Designing a nanobody against the bacterial protein NIF3

The target is NGG1p interacting factor NIF3 from candidate phyla bacteria, possibly just one domain of it: MTLIESNFVLIRTAVPVAGASKVREAMGAAGAGQQGNYSHCSGSHASTGRFIPLEGAHPAIGQIGQPEEVIEETIEMMCHKDLVENVVLALRGAHPYEEPPIDILPRYDIK

The starting binder is a 124-residue nanobody (VHH): EVQLVESGGGLVQPGGSLRLSCAASGRTSRIIFKGWYRQAPGKGRELVAGIVVAVDVTGYADSVKGRFTISRDNAKNTLYLQMNSLRPEDTAVYYCAFTETSVVGGELPIPYYWGQGTLVTVSS

Structure prediction before any mutation:
Amino acid sequence: MTLIESNFVLIRTAVPVAGASKVREAMGAAGAGQQGNYSHCSGSHASTGRFIPLEGAHPAIGQIGQPEEVIEETIEMMCHKDLVENVVLALRGAHPYEEPPIDILPRYDIK
Amino acid sequence: EVQLVESGGGLVQPGGSLRLSCAASGRTSRIIFKGWYRQAPGKGRELVAGIVVAVDVTGYADSVKGRFTISRDNAKNTLYLQMNSLRPEDTAVYYCAFTETSVVGGELPIPYYWGQGTLVTVSS
Repeated sequence: MTLIESNFVLIRTAVPVAGASKVREAMGAAGAGQQGNYSHCSGSHASTGRFIPLEGAHPAIGQIGQPEEVIEETIEMMCHKDLVENVVLALRGAHPYEEPPIDILPRYDIK
Repeated sequence: EVQLVESGGGLVQPGGSLRLSCAASGRTSRIIFKGWYRQAPGKGRELVAGIVVAVDVTGYADSVKGRFTISRDNAKNTLYLQMNSLRPEDTAVYYCAFTETSVVGGELPIPYYWGQGTLVTVSS
């Protein structure tokens, strides 16, 4: 058996729960989560976002210099590598954070 | 099948403005993303601005945020890019492109439809 790199990546972000629906929809509508005859396929879980805004930040939540904890949803969606740029742009357009955490993770298949 | 024709490019001084248009013809029912891309000399194409069709969400590259505005007129089947506060580094051939979805097996298309491009030159 051989691991081969997939043409699909996993895109992961975290968003305050109030904004999660909007971000999931934007990613799906841009082509993420398309699996066979299904669209908008995603996985998600509750998470806690922790950060301290620094001087020069324009935080959606919290005050400069104060530790913050936010109830978030971590969203994961599979995406064909050719659509990653479109999906990331849609994600940024829908996300409430100035600098949203966006991870693009390689996937592998077993041949 | 979709055909795209860009217009509105030209020579402009730094700080100036231009409005690009992309007239689309043909069947657009499967289009999921409409975008403006640019290619500066010796560089690859980069996405500048886009609209996610189903939810009407717009996004912008960091280099153009606050200066460029993407919009569309569905009645005229036309995509626009308003470019304000232009800089020499905005000099490029600008392309519109529409991305079509596929319903088959998780395989998704790359952008299928490109315009011919329109040159924007920003120079003092």

Residues are numbered sequentially along each chain, not by an antibody scheme. The site centers on two helical stretches of the target, Glu25 to Ala30 and Asp82 to Ala94, bordered by loops and by the strand residues Phe8 and His80. The nanobody meets it with its three CDR loops and part of its framework.

Every structure here, and every gain, loss or tie, is a computational estimate rather than a measurement. Each design is compared with the reference, the best design so far, which at first is the starting binder.

Design 1. Is predicted binding better after I32M, in CDR1? Result: No, it is far worse. The binder's Ile32 only grazes the target's Ala29, Ala30 and Gly31, yet with the longer, more flexible methionine no reliable complex emerges. A lightly touching residue may still matter, perhaps by shaping its loop.

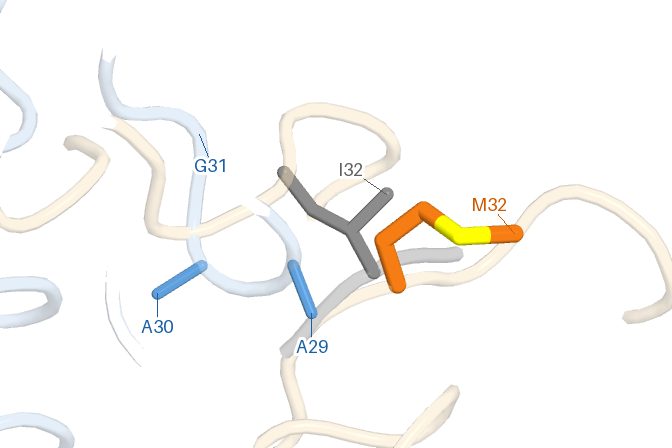
I32M overlaid on the reference pose, with the old side chain gray, the new one orange and the target's Ala29, Ala30 and Gly31 blue. Each close-up shows one of several predicted models, with close polar atoms joined by dashes; the discussion ignores those that don't recur across predictions.

Design 2. Does T58E, in CDR2, make a better or a worse binder? Result: A far worse one, by prediction. The binder's Thr58 just brushes the target's Gly93, and with a negatively charged glutamate there the docking becomes uncertain. So faint a contact does not explain the loss.

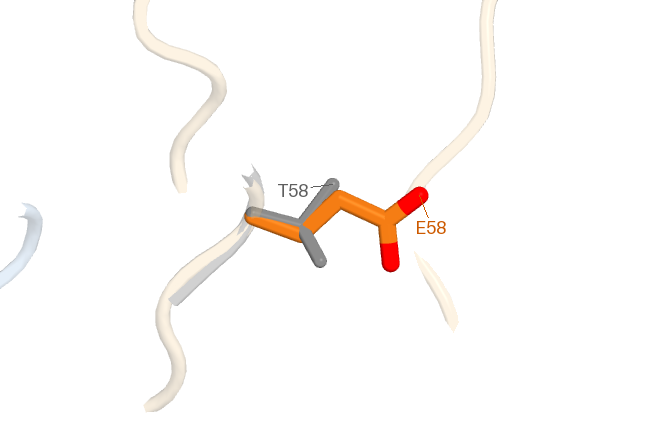
T58E overlaid on the reference pose, with no target residue near enough to draw.

Design 3. Does G50I, in CDR2, weaken or strengthen the modelled grip? Result: It weakens it greatly. The binder's Gly50 lies lightly against the target's Leu89. Isoleucine could in principle pack with that leucine, but the model finds no dependable pose, which suggests there is little room for a side chain.

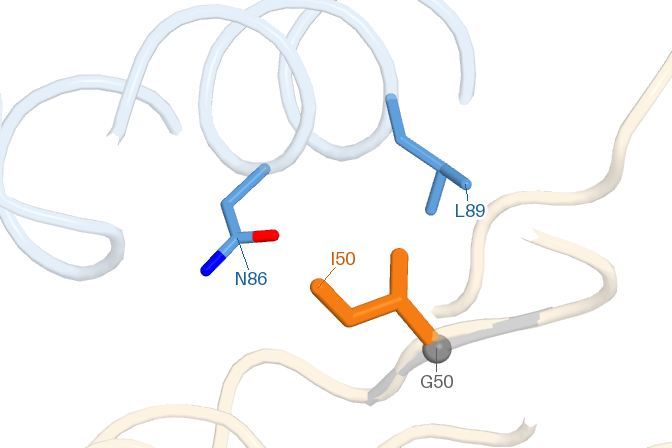
G50I overlaid on the reference pose, beside the target's Asn86 and Leu89.

Design 4. Would I32W in CDR1, together with G105T in CDR3, give a better binder? Result: No, the prediction is far worse. The binder's Ile32 skims the target's Ala29 to Gly31, and its Gly105 skims the target's Gly36. Both mutations add bulk, and no clear pose survives. Either could be responsible.

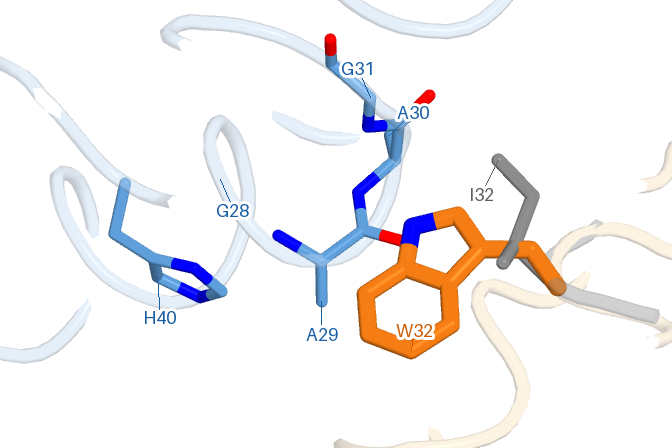
I32W overlaid on the reference pose, with the target's Gly28 to Gly31 and His40.

Design 5. How does predicted affinity change with T58S in CDR2 and T101I in CDR3? Result: It falls steeply. The two binder threonines make only marginal contact, with the target's Gly93 and Gln34 respectively. One loses a methyl group and the other its hydroxyl, and the complex can no longer be placed with confidence. These slight contacts offer no clear cause.

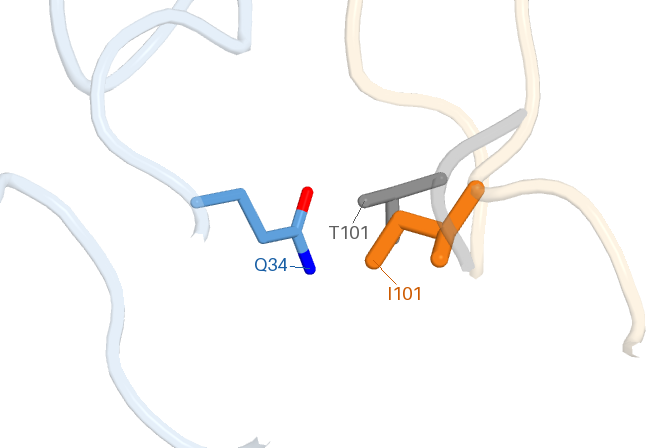
T101I overlaid on the reference pose, next to the target's Gln34.

Design 6. Do F33K in CDR1 and V57Y in CDR2 undermine what the reference does well? Result: Yes, predicted binding suffers badly. In the reference, the binder's Phe33 rests on the target's Asn86 and Leu89, and its Val57 on Gly93. The variant has no trustworthy pose. Burying a charge or crowding the helix with a large ring could each account for this.

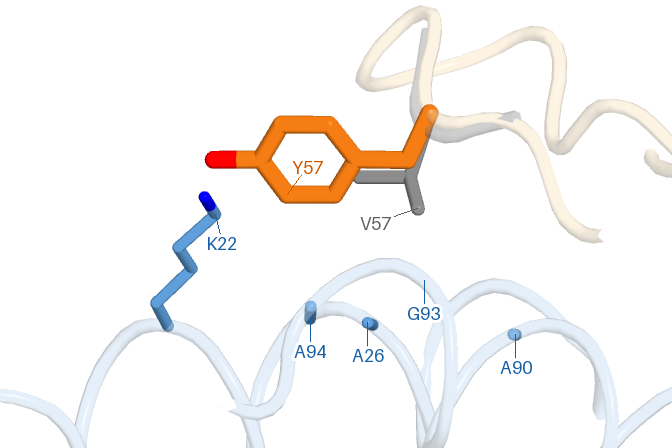
V57Y overlaid on the reference pose, among the target's Lys22, Ala26, Ala90, Gly93 and Ala94.

Design 7. Is predicted binding better after F33Y in CDR1 and G50K in CDR2? Result: No, it is much worse. The binder's Phe33 and Gly50 both face the target's Leu89, and the mutations bring a hydroxyl and a long charged chain toward that nonpolar side chain. No convincing complex forms. Design 3 makes position 50 a suspect, but tyrosine is not cleared.

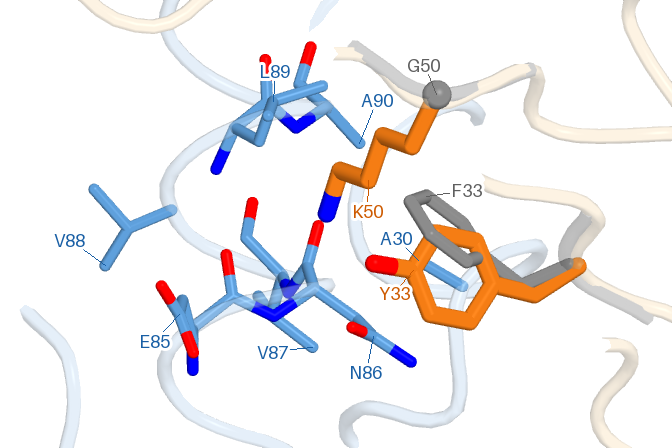
F33Y and G50K overlaid on the reference pose, facing the target's Ala30 and Glu85 to Ala90.

Design 8. Does I32L, in CDR1, make a better or a worse binder? Result: A far worse one is predicted. Leucine matches isoleucine in size and greasiness, yet the light contact with the target's Ala29 to Gly31 gives way to an unresolved pose. The binder seems to need isoleucine's particular shape here.

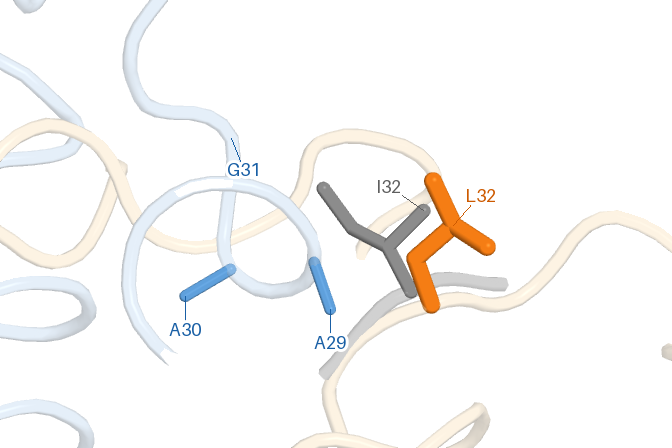
I32L overlaid on the reference pose, near the target's Ala29, Ala30 and Gly31.

Design 9. Do R30S in CDR1 and T58K in CDR2 weaken or strengthen the modelled grip? Result: They strengthen it, and both enter the reference. Binder position 30 has no lasting target contact before or after, and Lys58 grazes the target's Gly93 just as threonine did. The contacts explain neither the gain nor which mutation supplies it.

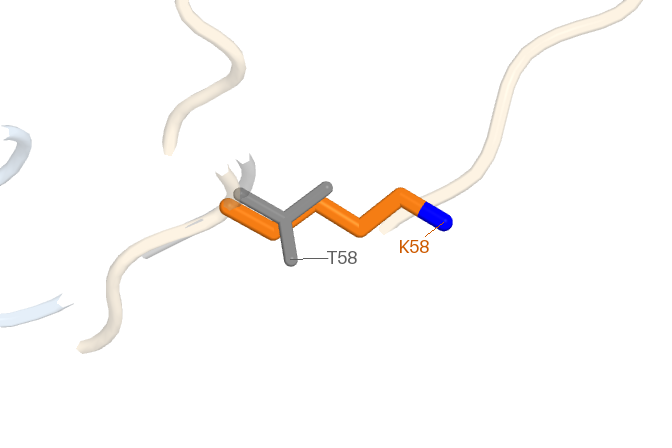
T58K, with no target residue close enough to show.

Design 10. Would I110V, in CDR3, give a better binder? Result: No, a far worse one in the model. The binder's Ile110 nestles against the target's His80, Asp82 and Leu83. Valine is only one carbon smaller, but the pose becomes unreliable, suggesting that this patch needs the full reach of isoleucine.

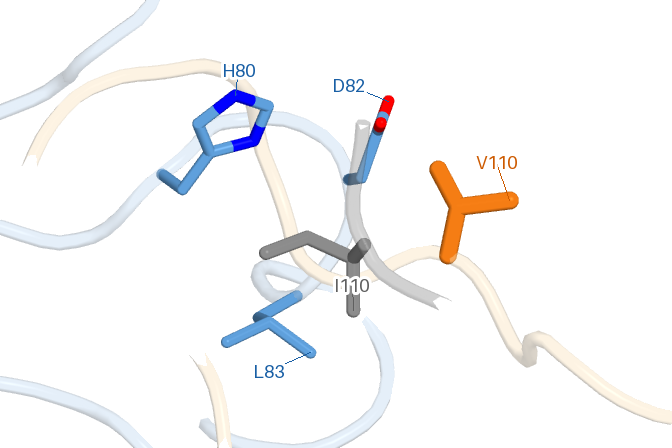
I110V overlaid on the reference pose, against the target's His80, Asp82 and Leu83.

Design 11. How does predicted affinity change with I32V in CDR1 and G50S in CDR2? Result: It drops sharply. The binder's Ile32 shrinks beside the target's Ala29 to Gly31, while its Gly50 gains a small polar side chain beside Leu89. The docking is left in doubt. Both positions have proved sensitive alone, so blame cannot be assigned.

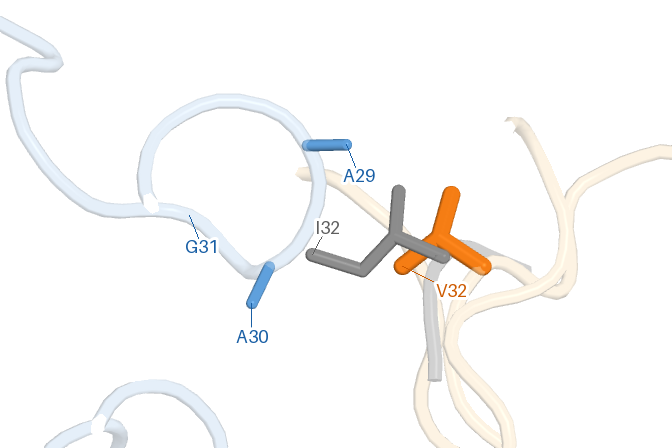
I32V with the target's Ala29, Ala30 and Gly31.

Design 12. Do V57G in CDR2 and V104L in CDR3 undermine the reference? Result: Yes, severely, by prediction. The binder's Val57 and Val104 lean on the target's Gly93 and Gly36 respectively, and no credible pose remains once they change. Glycine exposes flat backbone that a compact side chain can cover, so stripping one valine or enlarging the other might spoil the fit.

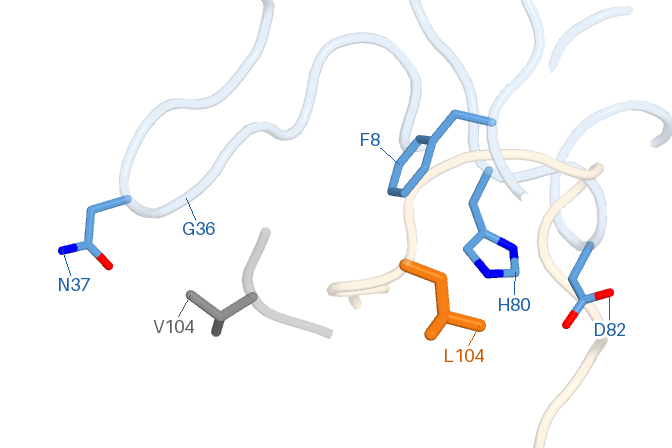
V104L overlaid on the reference pose, with the target's Phe8, Gly36, Asn37, His80 and Asp82.

Design 13. Is predicted binding better after P111R, in CDR3? Result: Yes, far better, and the mutation joins the reference. Neither proline nor arginine holds a steady contact with the target. Elsewhere, the binder's Val57 gains packing on the target's Ala26 and Ala94, and its Thr101 on Leu83. The effect looks indirect: removing a rigid proline may let CDR3 settle differently, though the added charge could also contribute.

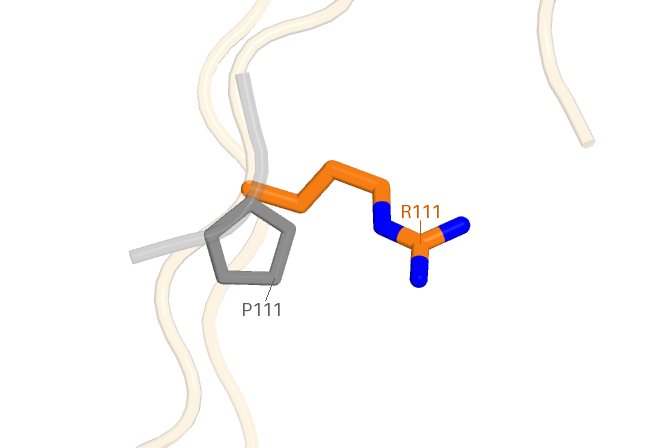
P111R, with no target residue within drawing range.

Design 14. Does Y112G, in CDR3, make a better or a worse binder? Result: A worse one, as computed. The binder's Tyr112 hydrogen-bonds to the target's Asn86 and to the backbone of Asp82. Glycine keeps no steady contact, and the loss of those bonds is the likely cost.

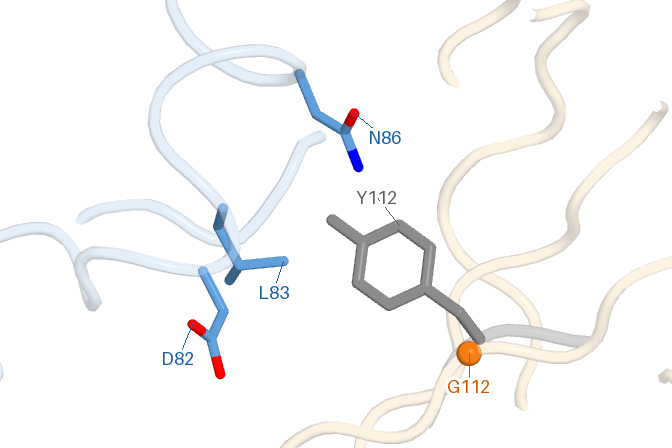
Y112G beside the target's Asp82, Leu83 and Asn86.

Design 15. Do K58L in CDR2 and P109R in CDR3 weaken or strengthen the modelled grip? Result: They strengthen it, and both are carried forward. The binder's Leu58 still only brushes the target's Gly93, and position 109 has no steady contact as either residue. The binder's Leu108 gains packing on the target's His80, while its Val103 loses contact with Asn37. Replacing another proline may rearrange CDR3, but neither mutation is tested alone.

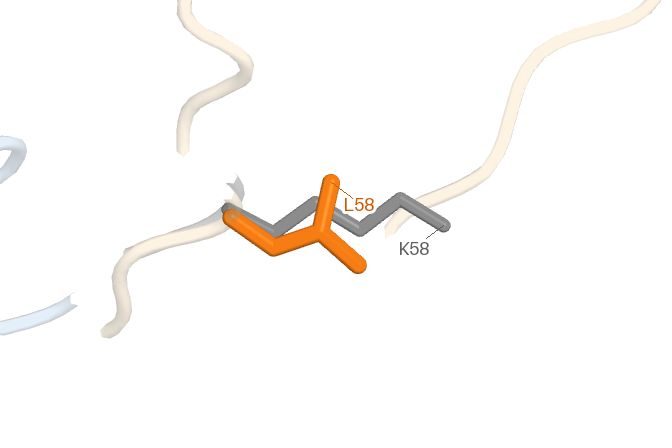
K58L, with no target residue near enough to appear.

Design 16. Would G59A in CDR2, together with T99Q in CDR3, give a better binder? Result: No, it is predicted to be far worse. The binder's Ala59 packs on the target's Leu89, which glycine only grazed. Its Gln99 keeps threonine's hydrogen bond to Asn86 and adds contact with Leu83. The binder's Leu47 also gains Asn86, but its Val57 loses Ala26. The extra bulk may shift the binder on the helices; added contacts alone do not ensure a better fit.

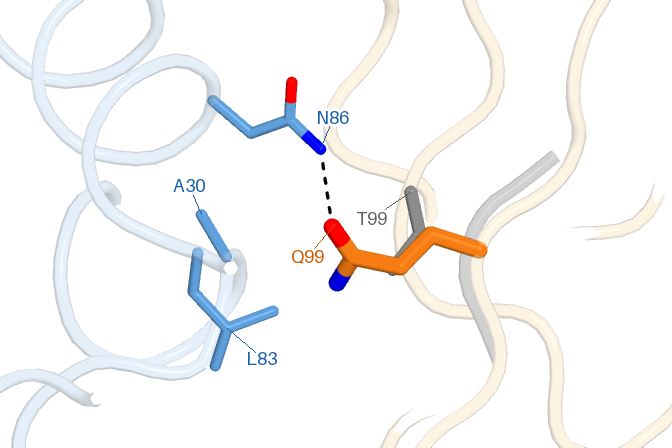
T99Q with the target's Ala30, Leu83 and Asn86.

Design 17. How does predicted affinity change with G50N, in CDR2? Result: It falls. Where glycine hardly met the target's Leu89, the binder's Asn50 packs on it and hydrogen-bonds to both the side chain and backbone of Asn86. The binder's Ile32 trades Ala30 for Leu83, and its Phe33 gains Ala30 and Val87. However, its Val52 loses Ala90 and its Thr99 loses the bond to Asn86. A side chain at position 50 appears to displace an arrangement that works better.

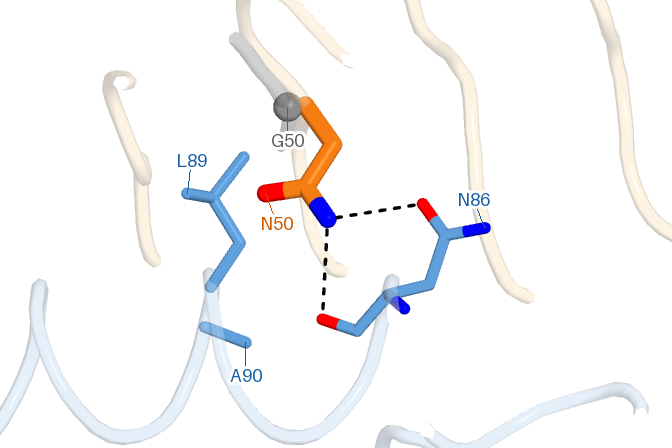
G50N facing the target's Asn86, Leu89 and Ala90.

Design 18. Does V52A, in CDR2, undermine what the reference does well? Result: No, predicted binding keeps pace, and the reference stays as it is. The binder's Val52 packs on the target's Ala29, Ala30 and Ala90, whereas alanine only skims these and Ala26. The binder's Val57 picks up Ala90, which may compensate.

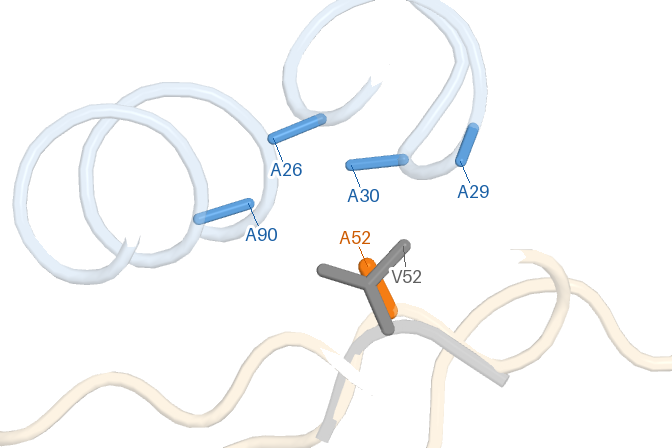
V52A among the target's Ala26, Ala29, Ala30 and Ala90.

The best design overall is design 15, which differs from the start by R30S, T58L, P109R and P111R. It has a confidently modelled interface and is predicted to bind far better than the starting nanobody: EVQLVESGGGLVQPGGSLRLSCAASGRTSSIIFKGWYRQAPGKGRELVAGIVVAVDVLGYADSVKGRFTISRDNAKNTLYLQMNSLRPEDTAVYYCAFTETSVVGGELRIRYYWGQGTLVTVSS

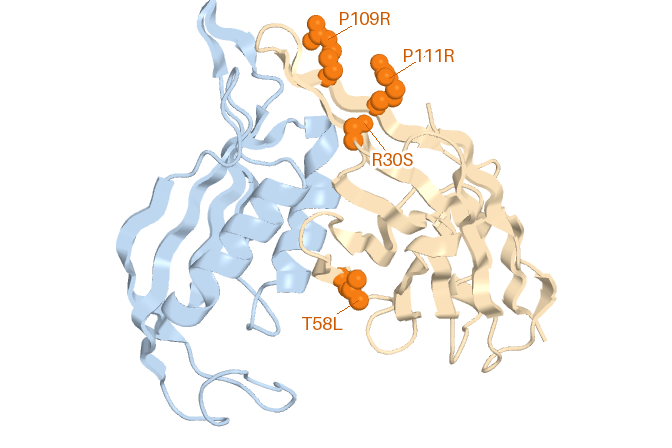
The whole final complex, with the target pale blue, the binder pale orange and the side chains that differ from the start as orange spheres.

What does this target want from a binder? The predictions favor compact nonpolar side chains over its alanine- and glycine-rich helical surface. The binder's Ile32, Val52, Val55 and Val57 cover the target's Ala26, Ala29, Ala30, Ala90, Gly93 and Ala94, and position 52 also accepts alanine. The target's Asn86 is the polar hub, hydrogen-bonded by the binder's Tyr37, Thr99 and Tyr112 and covered by its Phe33. From CDR3, the aliphatic Leu108 and Ile110 pack around the target's His80, with Ile110 and Thr101 reaching Leu83. The framework contributes too, though no design tests it: Leu47 lies on the target's Glu85 and Leu89, and Asp62 forms a salt bridge with Arg92.

The predictions argue against replacing the binder's Ile32, giving Gly50 a side chain, shortening Ile110, removing the Tyr112 side chain or placing glutamate at position 58. The predicted gains all come from positions with little or no direct contact, most clearly P111R. The favored approach is to preserve the close-fitting core and vary the loop residues around it.